This site poses a mixed chemical problem. Its helices display greasy side chains alongside several positively charged arginines, and its loops offer backbone groups that need hydrogen-bonding partners once water is pushed aside. The target is a reverse transcriptase zinc-binding domain-containing protein from Brachypodium distachyon, possibly just one domain of it, and the binder is a 117-residue nanobody. All structures here are predictions, and every effect on binding is computed from them, not measured.

Target sequence: MVVGNGSSTLFWEDRWMDGRAISKLAPALYQLISKRTCKSRNVNEALADQRWIRDIRGALGPVALWQYIQIRNLVRDVLLTDAADVLQIWI

Starting nanobody: QVQLQESGGGLVQAGGSLRLSCKASGITYPLNSVTWYRQAPGKERELVALILRSGRAGTVDSVKGRFTISRDNVQNTVYLEMNNLKPEDTAVYYCNADVPYSKPSYWGQGTQVTVSS

In silico complex, binder last:
């Protein structure tokens, strides 16, 4: 996915971070997110007022702690536009 | 204007205890997260502990069982209880906060912790 406004891209499970999903970049942190949130939280919502931080529902072991810092630093640089999200397709 | 102020540092003998505070001013909302870092002379800044708005927390292995992080959302203050301090804990301790409705994170100016043998 190429993110525009982020409204049609799932924050955790869609491959929107340079072709990689946050669930793959931060698997220990991802396990602290409810399945409902993983299937519904879009990028637009997740970045608004840092909502994705409030979705974390478990104790932060050492690995999840480091992954939290990595993801937090990555997503702070993300700029959303007014454009629709675009799925990259191979023909 | 959001400002963070660390306090509670000082000189303590090995085995002693200190409680650091990170107090936020200029906001009416609880902090989304607060992270403590430390930096010893000649070393890179390193992660110590984190607490989220929900109260969920974590510490790095090197301080596990010795440091406890907590928060008071009414006073917008985060505490780092440091017990059984060792000379290797000597550093400037900084807090960094992610604040609702604000794009940048905020840093305090740091508080010195010195642990003598």
């Amino acid at each position: 996915m190429v993110v525009g406004n982020g409204s049609s891209t799932l924050f955790w499970e869609d491959r929107w971070m340079d072709g990689r999903a946050i669930s793959k970049l931060a698997p220990a942190l991802y396990q602290l997110i409810s399945k409902r949130t993983c299937k519904s939280r879009n990028v637009n919502e997740a970045l608004a007022d840092q909502r994705w931080i409030r979705d974390i529902r478990g104790a932060l072991g050492p690995v999840a702690l480091w992954q939290y810092i990595q993801i937090r630093n990555l997503v702070r640089d993300v700029l959303l536009t007014d454009a629709a999200d675009v799925l990259q397709i191979w023909i | 204007q959001v400002q963070l102020q660390e306090s509670g540092g000082g000189l303590v003998q090995a085995g002693g205890s200190l409680r650091l505070s990170c107090k936020a001013s200029g906001i009416t909302y609880p902090l989304n997260s607060v992270t403590w870092y430390r930096q010893a002379p000649g070393k890179e800044r390193e992660l110590v502990a984190l607490i989220l708005r929900s109260g969920r927390a974590g510490t790095v292995d090197s301080v596990k069982g010795r440091f406890t992080i907590s928060r008071d959302n009414v006073q917008n203050t985060v505490y780092l209880e440091m017990n059984n301090l060792k000379p290797e804990d000597t550093a400037v301790y900084y807090c960094n906060a992610d604040v609702p409705y604000s794009k940048p994170s905020y840093w305090g100016q740091g508080t010195q912790v010195t642990v003598s043998s």

Residues are numbered sequentially along each chain, not by an antibody scheme. Each candidate is made from the baseline, the best design so far, and compared with it. All mutations are in the binder.

## Positions 33, 57, 104 and 105

What does Ser33Asp/Ala57Gly/Pro104Asp/Ser105Glu do? It is predicted to impair binding severely. In the baseline, the binder's Ser33 and Ser105 hydrogen-bond to the target's Tyr68 and Arg72, and its Ala57 pairs backbone to backbone with target Leu60; Pro104 has no lasting contact. Added acids might seem to suit an arginine-rich site, but the candidate cannot be placed reliably, and no single mutation can be blamed.

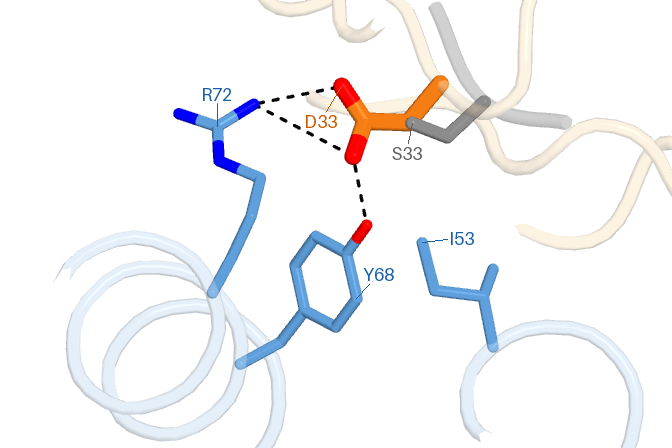
Ser33Asp near target Ile53, Tyr68 and Arg72, with the old side chain gray, the new one orange and target residues blue. Each close-up shows one of several predicted models, with close polar atoms joined by dashes; the description keeps to bonds found in a majority of the models.

## Positions 54, 59, 104 and 105

How does Ser54Asp/Thr59Val/Pro104Thr/Ser105Gly fare? It is expected to be a much weaker binder. The binder's Ser54 and Thr59 only graze the target, whereas Ser105 gives target Arg72 a hydroxyl partner that glycine lacks. That loss may matter, but the candidate's position is too uncertain to show the cause.

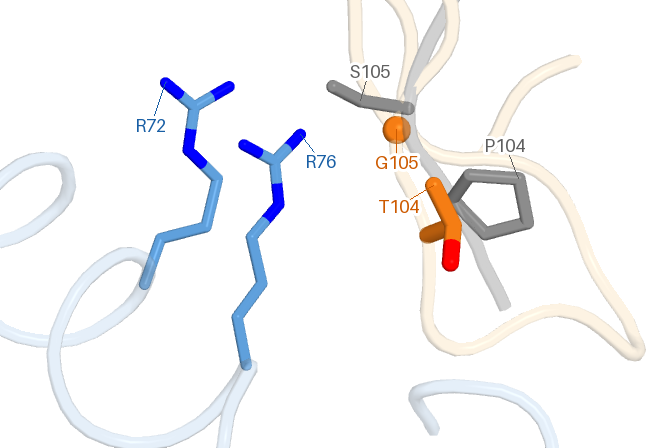
Ser105Gly and Pro104Thr with target Arg72 and Arg76.

## Position 59

What comes of Thr59Met in CDR2? It is predicted to improve binding and joins the baseline. Threonine brushes the target's Leu60, Pro62 and Leu65, while methionine brushes only Leu65. A flexible, nonpolar side chain may suit this greasy edge, though such light contacts do not explain the gain.

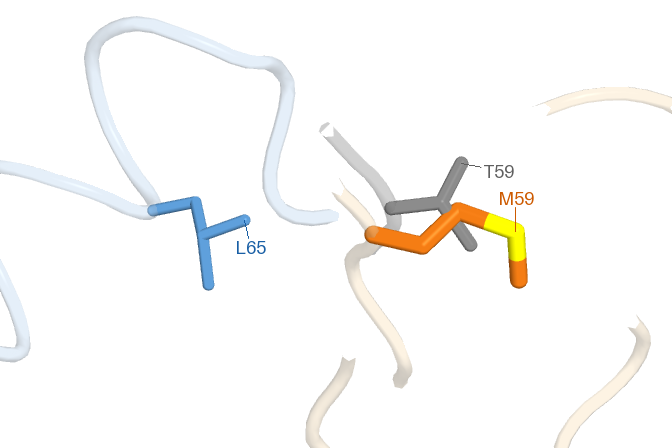
Thr59Met beside target Leu65.

## Positions 56, 58, 99 and 101

Does Arg56Asn/Gly58Lys/Val99Arg/Tyr101Phe help or hurt? It is expected to hurt badly. In the baseline, binder Arg56 lies against target Gly58, and binder Gly58 sits close to target Leu60 and Leu65. The binder's Val99 backbone bonds to target Gln50, and its Tyr101 rests on target Asp49. No dependable complex emerges for the candidate. Long cationic side chains may crowd the interface, but their effects cannot be separated from the rest.

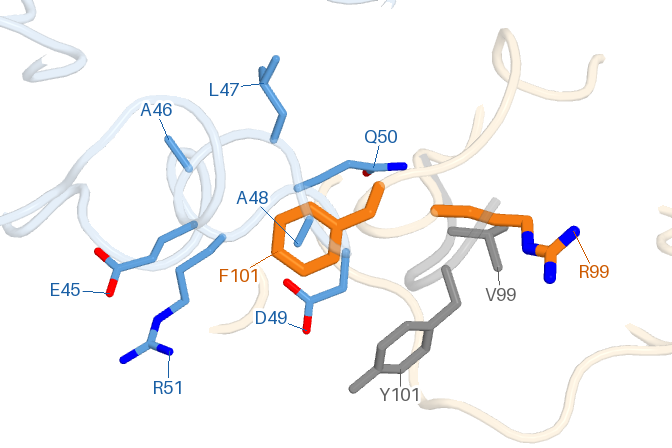
Tyr101Phe and Val99Arg, laid onto the baseline's pose, with target residues Glu45 through Arg51.

## Position 53

What happens with Arg53Lys? Binding is predicted to be greatly impaired. The binder's arginine lies against target Arg54 despite their like charges, while lysine finds no stable contact. Flat guanidinium groups can stack, so lysine plausibly keeps the unfavorable charge while giving up the compensating shape.

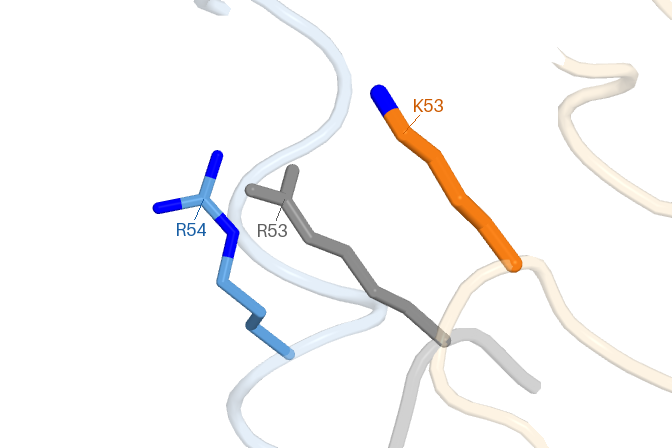
Arg53Lys beside target Arg54.

## Position 100

What is the effect of Pro100Phe in CDR3? The candidate is expected to be a far weaker binder. Proline's light touch on target Asp49 becomes an equally light one on target Gln50. Binder Arg56 gains a bond to the backbone of target Ile56, but binder Ser105 loses its bond to target Arg72. Proline may matter mainly for holding the loop's shape.

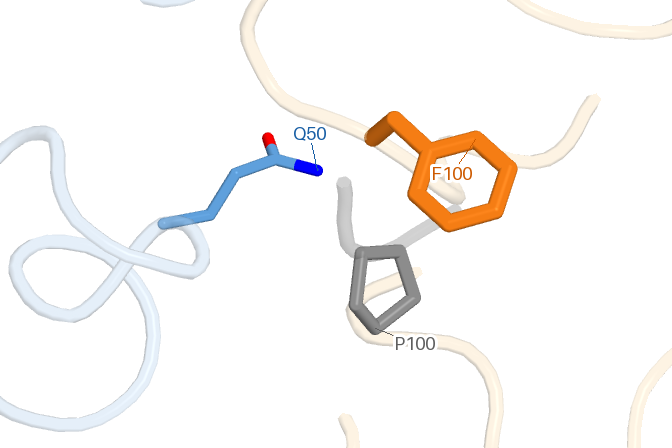
Pro100Phe near target Gln50, with the old binder laid onto the new pose.

## Position 58

How does Gly58Thr turn out? It is predicted to impair binding sharply, although contacts are added. Where glycine only skims the target's Leu60 and Leu65, threonine presses on both and bonds to the Leu60 backbone, and binder Asp98 settles against target Arg72. However, binder Ala57 loses its backbone pairing with that same Leu60. The branched side chain seems to displace a more valuable interaction.

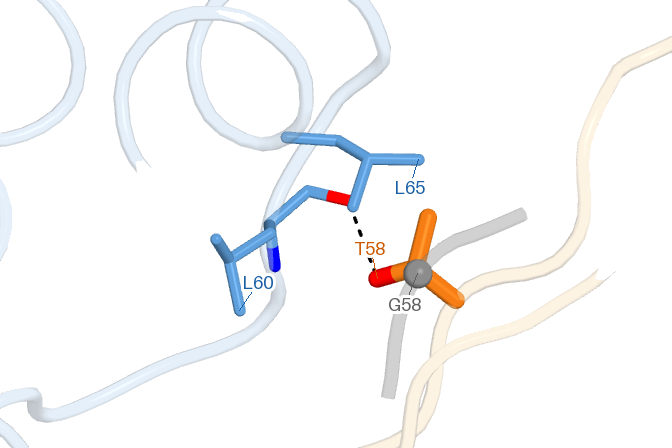
Gly58Thr with target Leu60 and Leu65.

## Position 101

What does Tyr101Phe do alone? It is predicted to leave binding about the same, and the baseline keeps tyrosine. Either ring rests on target Asp49, so the hydroxyl appears dispensable.

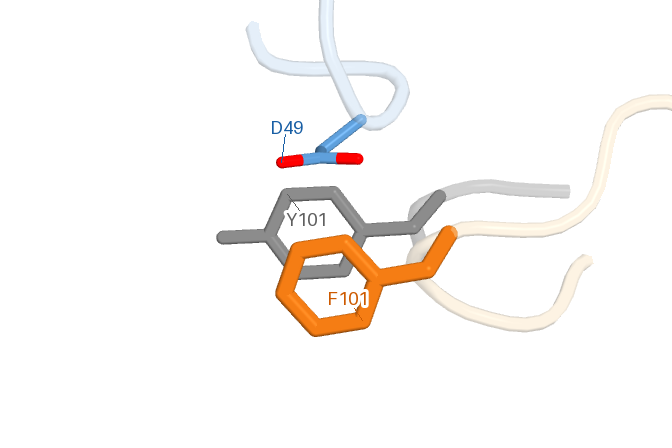
Tyr101Phe beside target Asp49.

## Position 99

And Val99Phe? This mutation is expected to hurt considerably. Valine's backbone hydrogen bond to target Gln50 gives way to a glancing contact. Binder Asp98 gains a salt bridge to target Arg76, but binder Leu47 leaves target Ile69 and binder Ser105 leaves target Arg72. Such scattered changes suggest that the bulky ring shifts how the nanobody sits.

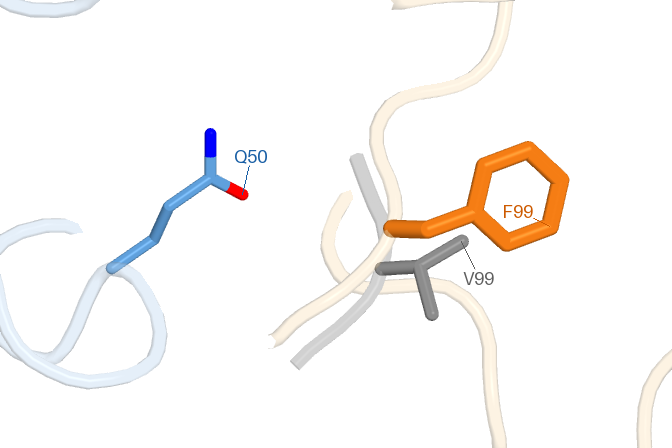
Val99Phe near target Gln50.

## Position 103

What follows from Lys103Glu? A much weaker binder is expected. Lysine donates a hydrogen bond to the backbone of target Val78. Glutamate cannot donate to a carbonyl, may be repelled by the nearby target Asp77, and holds no consistent contact. The backbone bond from binder Val99 to target Gln50 disappears too.

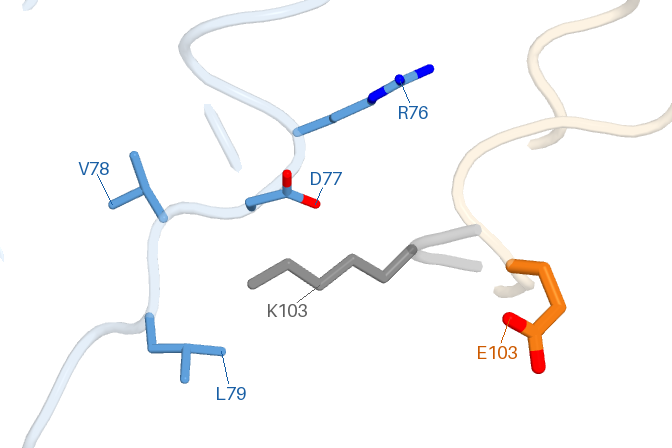
Lys103Glu with target Arg76, Asp77, Val78 and Leu79.

## Position 56

How does Arg56Ser affect the complex? It is predicted to improve binding and is carried forward. Arginine merely leans on target Gly58, whereas serine hydrogen-bonds to its backbone. Binder Ser54 also gains a bond to the backbone of target Ile56 and nestles against target Arg57, though binder Leu52 loses touch with target Leu60. A small, uncharged polar residue probably lets CDR2 approach this arginine-bearing loop more closely.

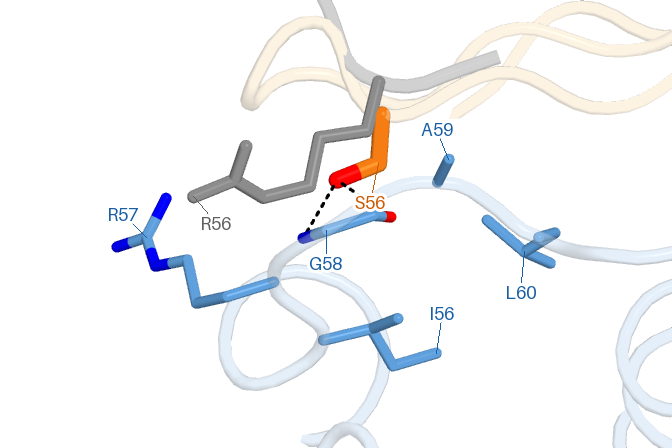
Arg56Ser along the target loop from Ile56 to Leu60.

## Position 50

What about Leu50Phe? It is predicted to impair binding heavily. The binder's leucine fits against the target's Leu65 and Tyr68, in the hydrophobic heart of the site. With phenylalanine, no trustworthy arrangement is found. The ring is greasy too, so its size and rigid shape are the likelier problem.

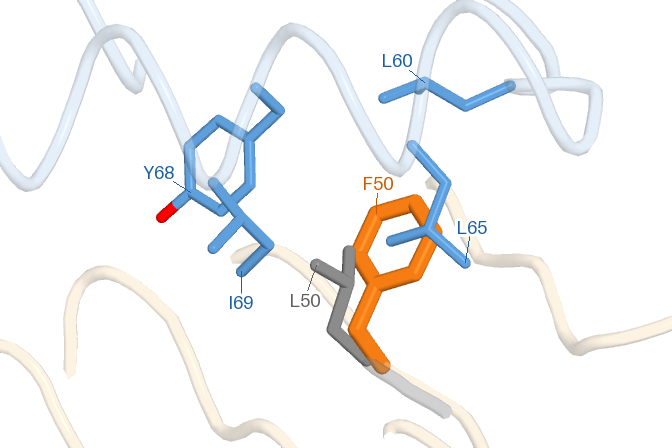
Leu50Phe among target Leu60, Leu65, Tyr68 and Ile69.

## Positions 29, 53, 101 and 103

Where does Tyr29Glu/Arg53Trp/Tyr101Gly/Lys103Arg lead? This candidate is expected to be a stronger binder and becomes the baseline. The binder's Glu29 grazes target Arg54, where tyrosine had no regular contact, and its Trp53 lies against that arginine without a like charge. Gly101 gives up the ring's contact with target Asp49 but keeps the backbone bond. Arg103 bonds to the target backbone at Arg76 as well as Val78.

Elsewhere, binder Asn32 switches its hydrogen bond from target Gln50 to Arg54, binder Leu52 regains target Leu60, and binder Asp98 meets target Gln50. Better charge matching around Arg54 is a plausible contributor, but this candidate cannot apportion the credit.

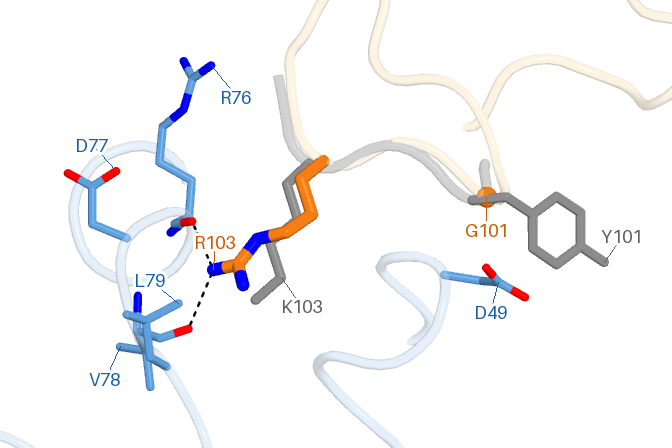
Lys103Arg and Tyr101Gly with target Asp49 and Arg76 through Leu79.

## Positions 32, 52, 56 and 103

What results from Asn32Gln/Leu52Arg/Ser56Ala/Arg103Lys? Together they are expected to hurt greatly. Binder Gln32 keeps the bond to the target's Asp49 backbone but loses its Ile53 and Arg54. Binder Arg52 bonds to the target backbone at Ile56 and Gly58, yet abandons leucine's hydrophobic contacts with Leu60 and Tyr68. Ala56 lacks serine's bonds to that loop, binder Ser54 lets go of it too, and Lys103 makes no lasting contact. Gains elsewhere, including a bond from binder Ser33 to target Tyr68, evidently fall short, and the blame cannot be assigned to one mutation.

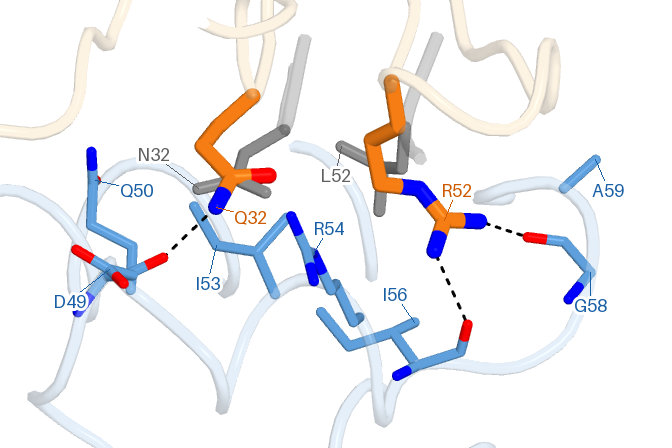
Leu52Arg and Asn32Gln with target Asp49, Gln50, Ile53, Arg54, Ile56, Gly58 and Ala59.

## Position 53 again

What does Trp53Lys change? It is predicted to impair binding. Lysine does lie against target Arg54 this time, but it brings back the like charge and lacks a flat face. Binder Asn32 returns from target Arg54 to Gln50, binder Leu52 loses target Leu60, and binder Asp98 loses target Gln50, while binder Ser33 gains a bond to target Tyr68. Both lysine candidates fit the inference that Arg54 prefers a planar partner.

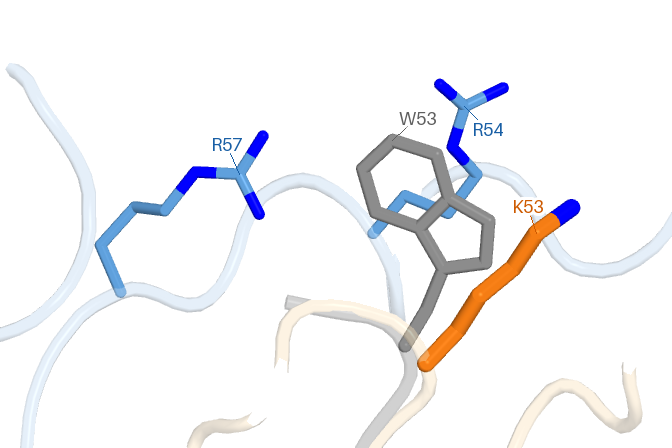
Trp53Lys with target Arg54 and Arg57.

## Position 56 again

How does Ser56Arg fare in this baseline? It is expected to be a far weaker binder. Serine's bonds to the target backbone at Ile56 and Gly58 are replaced by simple contact with Gly58, and binder Ser54 loses its hold on target Ile56 and Arg57. New contacts from the binder's Asn32, Ser33 and Leu50 do not appear to compensate. Serine is thus favored over arginine in both backgrounds.

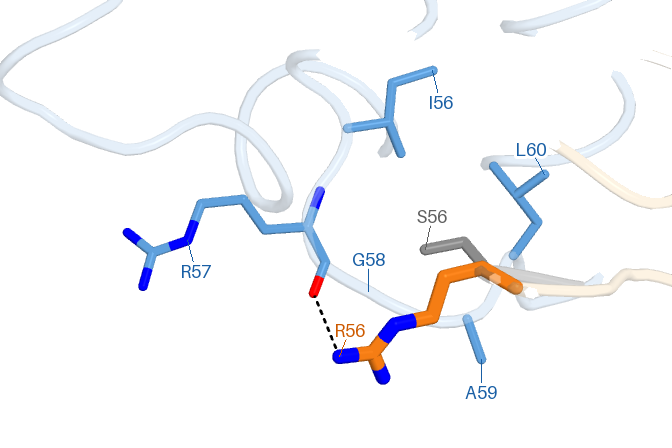
Ser56Arg along the target loop from Ile56 to Leu60.

## What this target wants

The best design carries Tyr29Glu/Arg53Trp/Arg56Ser/Thr59Met/Tyr101Gly/Lys103Arg. Its modelled interface is confident, and it is expected to be a much stronger binder than the starting nanobody.

Final nanobody: QVQLQESGGGLVQAGGSLRLSCKASGITEPLNSVTWYRQAPGKERELVALILWSGSAGMVDSVKGRFTISRDNVQNTVYLEMNNLKPEDTAVYYCNADVPGSRPSYWGQGTQVTVSS

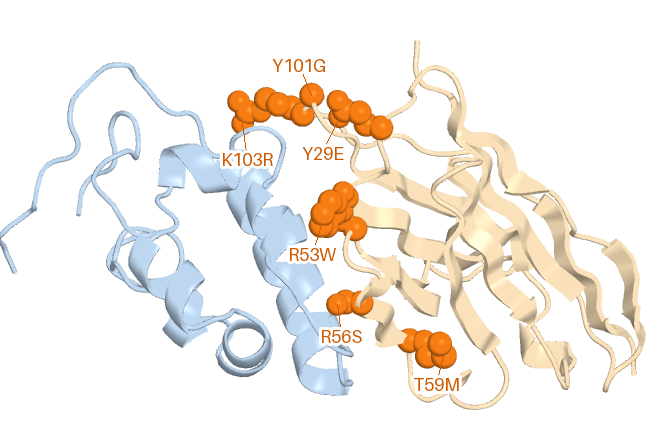
The final complex, with the target pale blue, the binder pale orange and side chains that differ from the start as orange spheres.

The predictions favor a hydrophobic center in which the binder's Leu47, Leu50 and Leu52 cover the target's Ile56, Leu60, Leu65, Trp66, Tyr68 and Ile69, with methionine at binder position 59 on its edge. Along the target loop from Ile56 to Leu60, they favor small binder residues: serines at 54 and 56, and Gly58 leaving room for the backbone pairing of Ala57. Target Arg54 is best matched by a flat side chain at binder position 53, tryptophan in the best design, with binder Asn32 bonding nearby.

In CDR3, the favored pattern keeps Asn96, Asp98 and Ser105 as polar partners for target Arg72, and a long cationic donor at 103 for the target backbone around Val78. The binder's Val99, Gly101 and Ser102 hold target Asp49 and Gln50 through their backbones, and position 101 appears to need no ring.

The predictions disfavor phenylalanine at binder positions 50, 99 and 100, threonine at 58, lysine at 53, arginine at 56 and glutamate at 103. Above all, they favor keeping the backbone hydrogen bonds, whose loss new contacts elsewhere repeatedly fail to offset.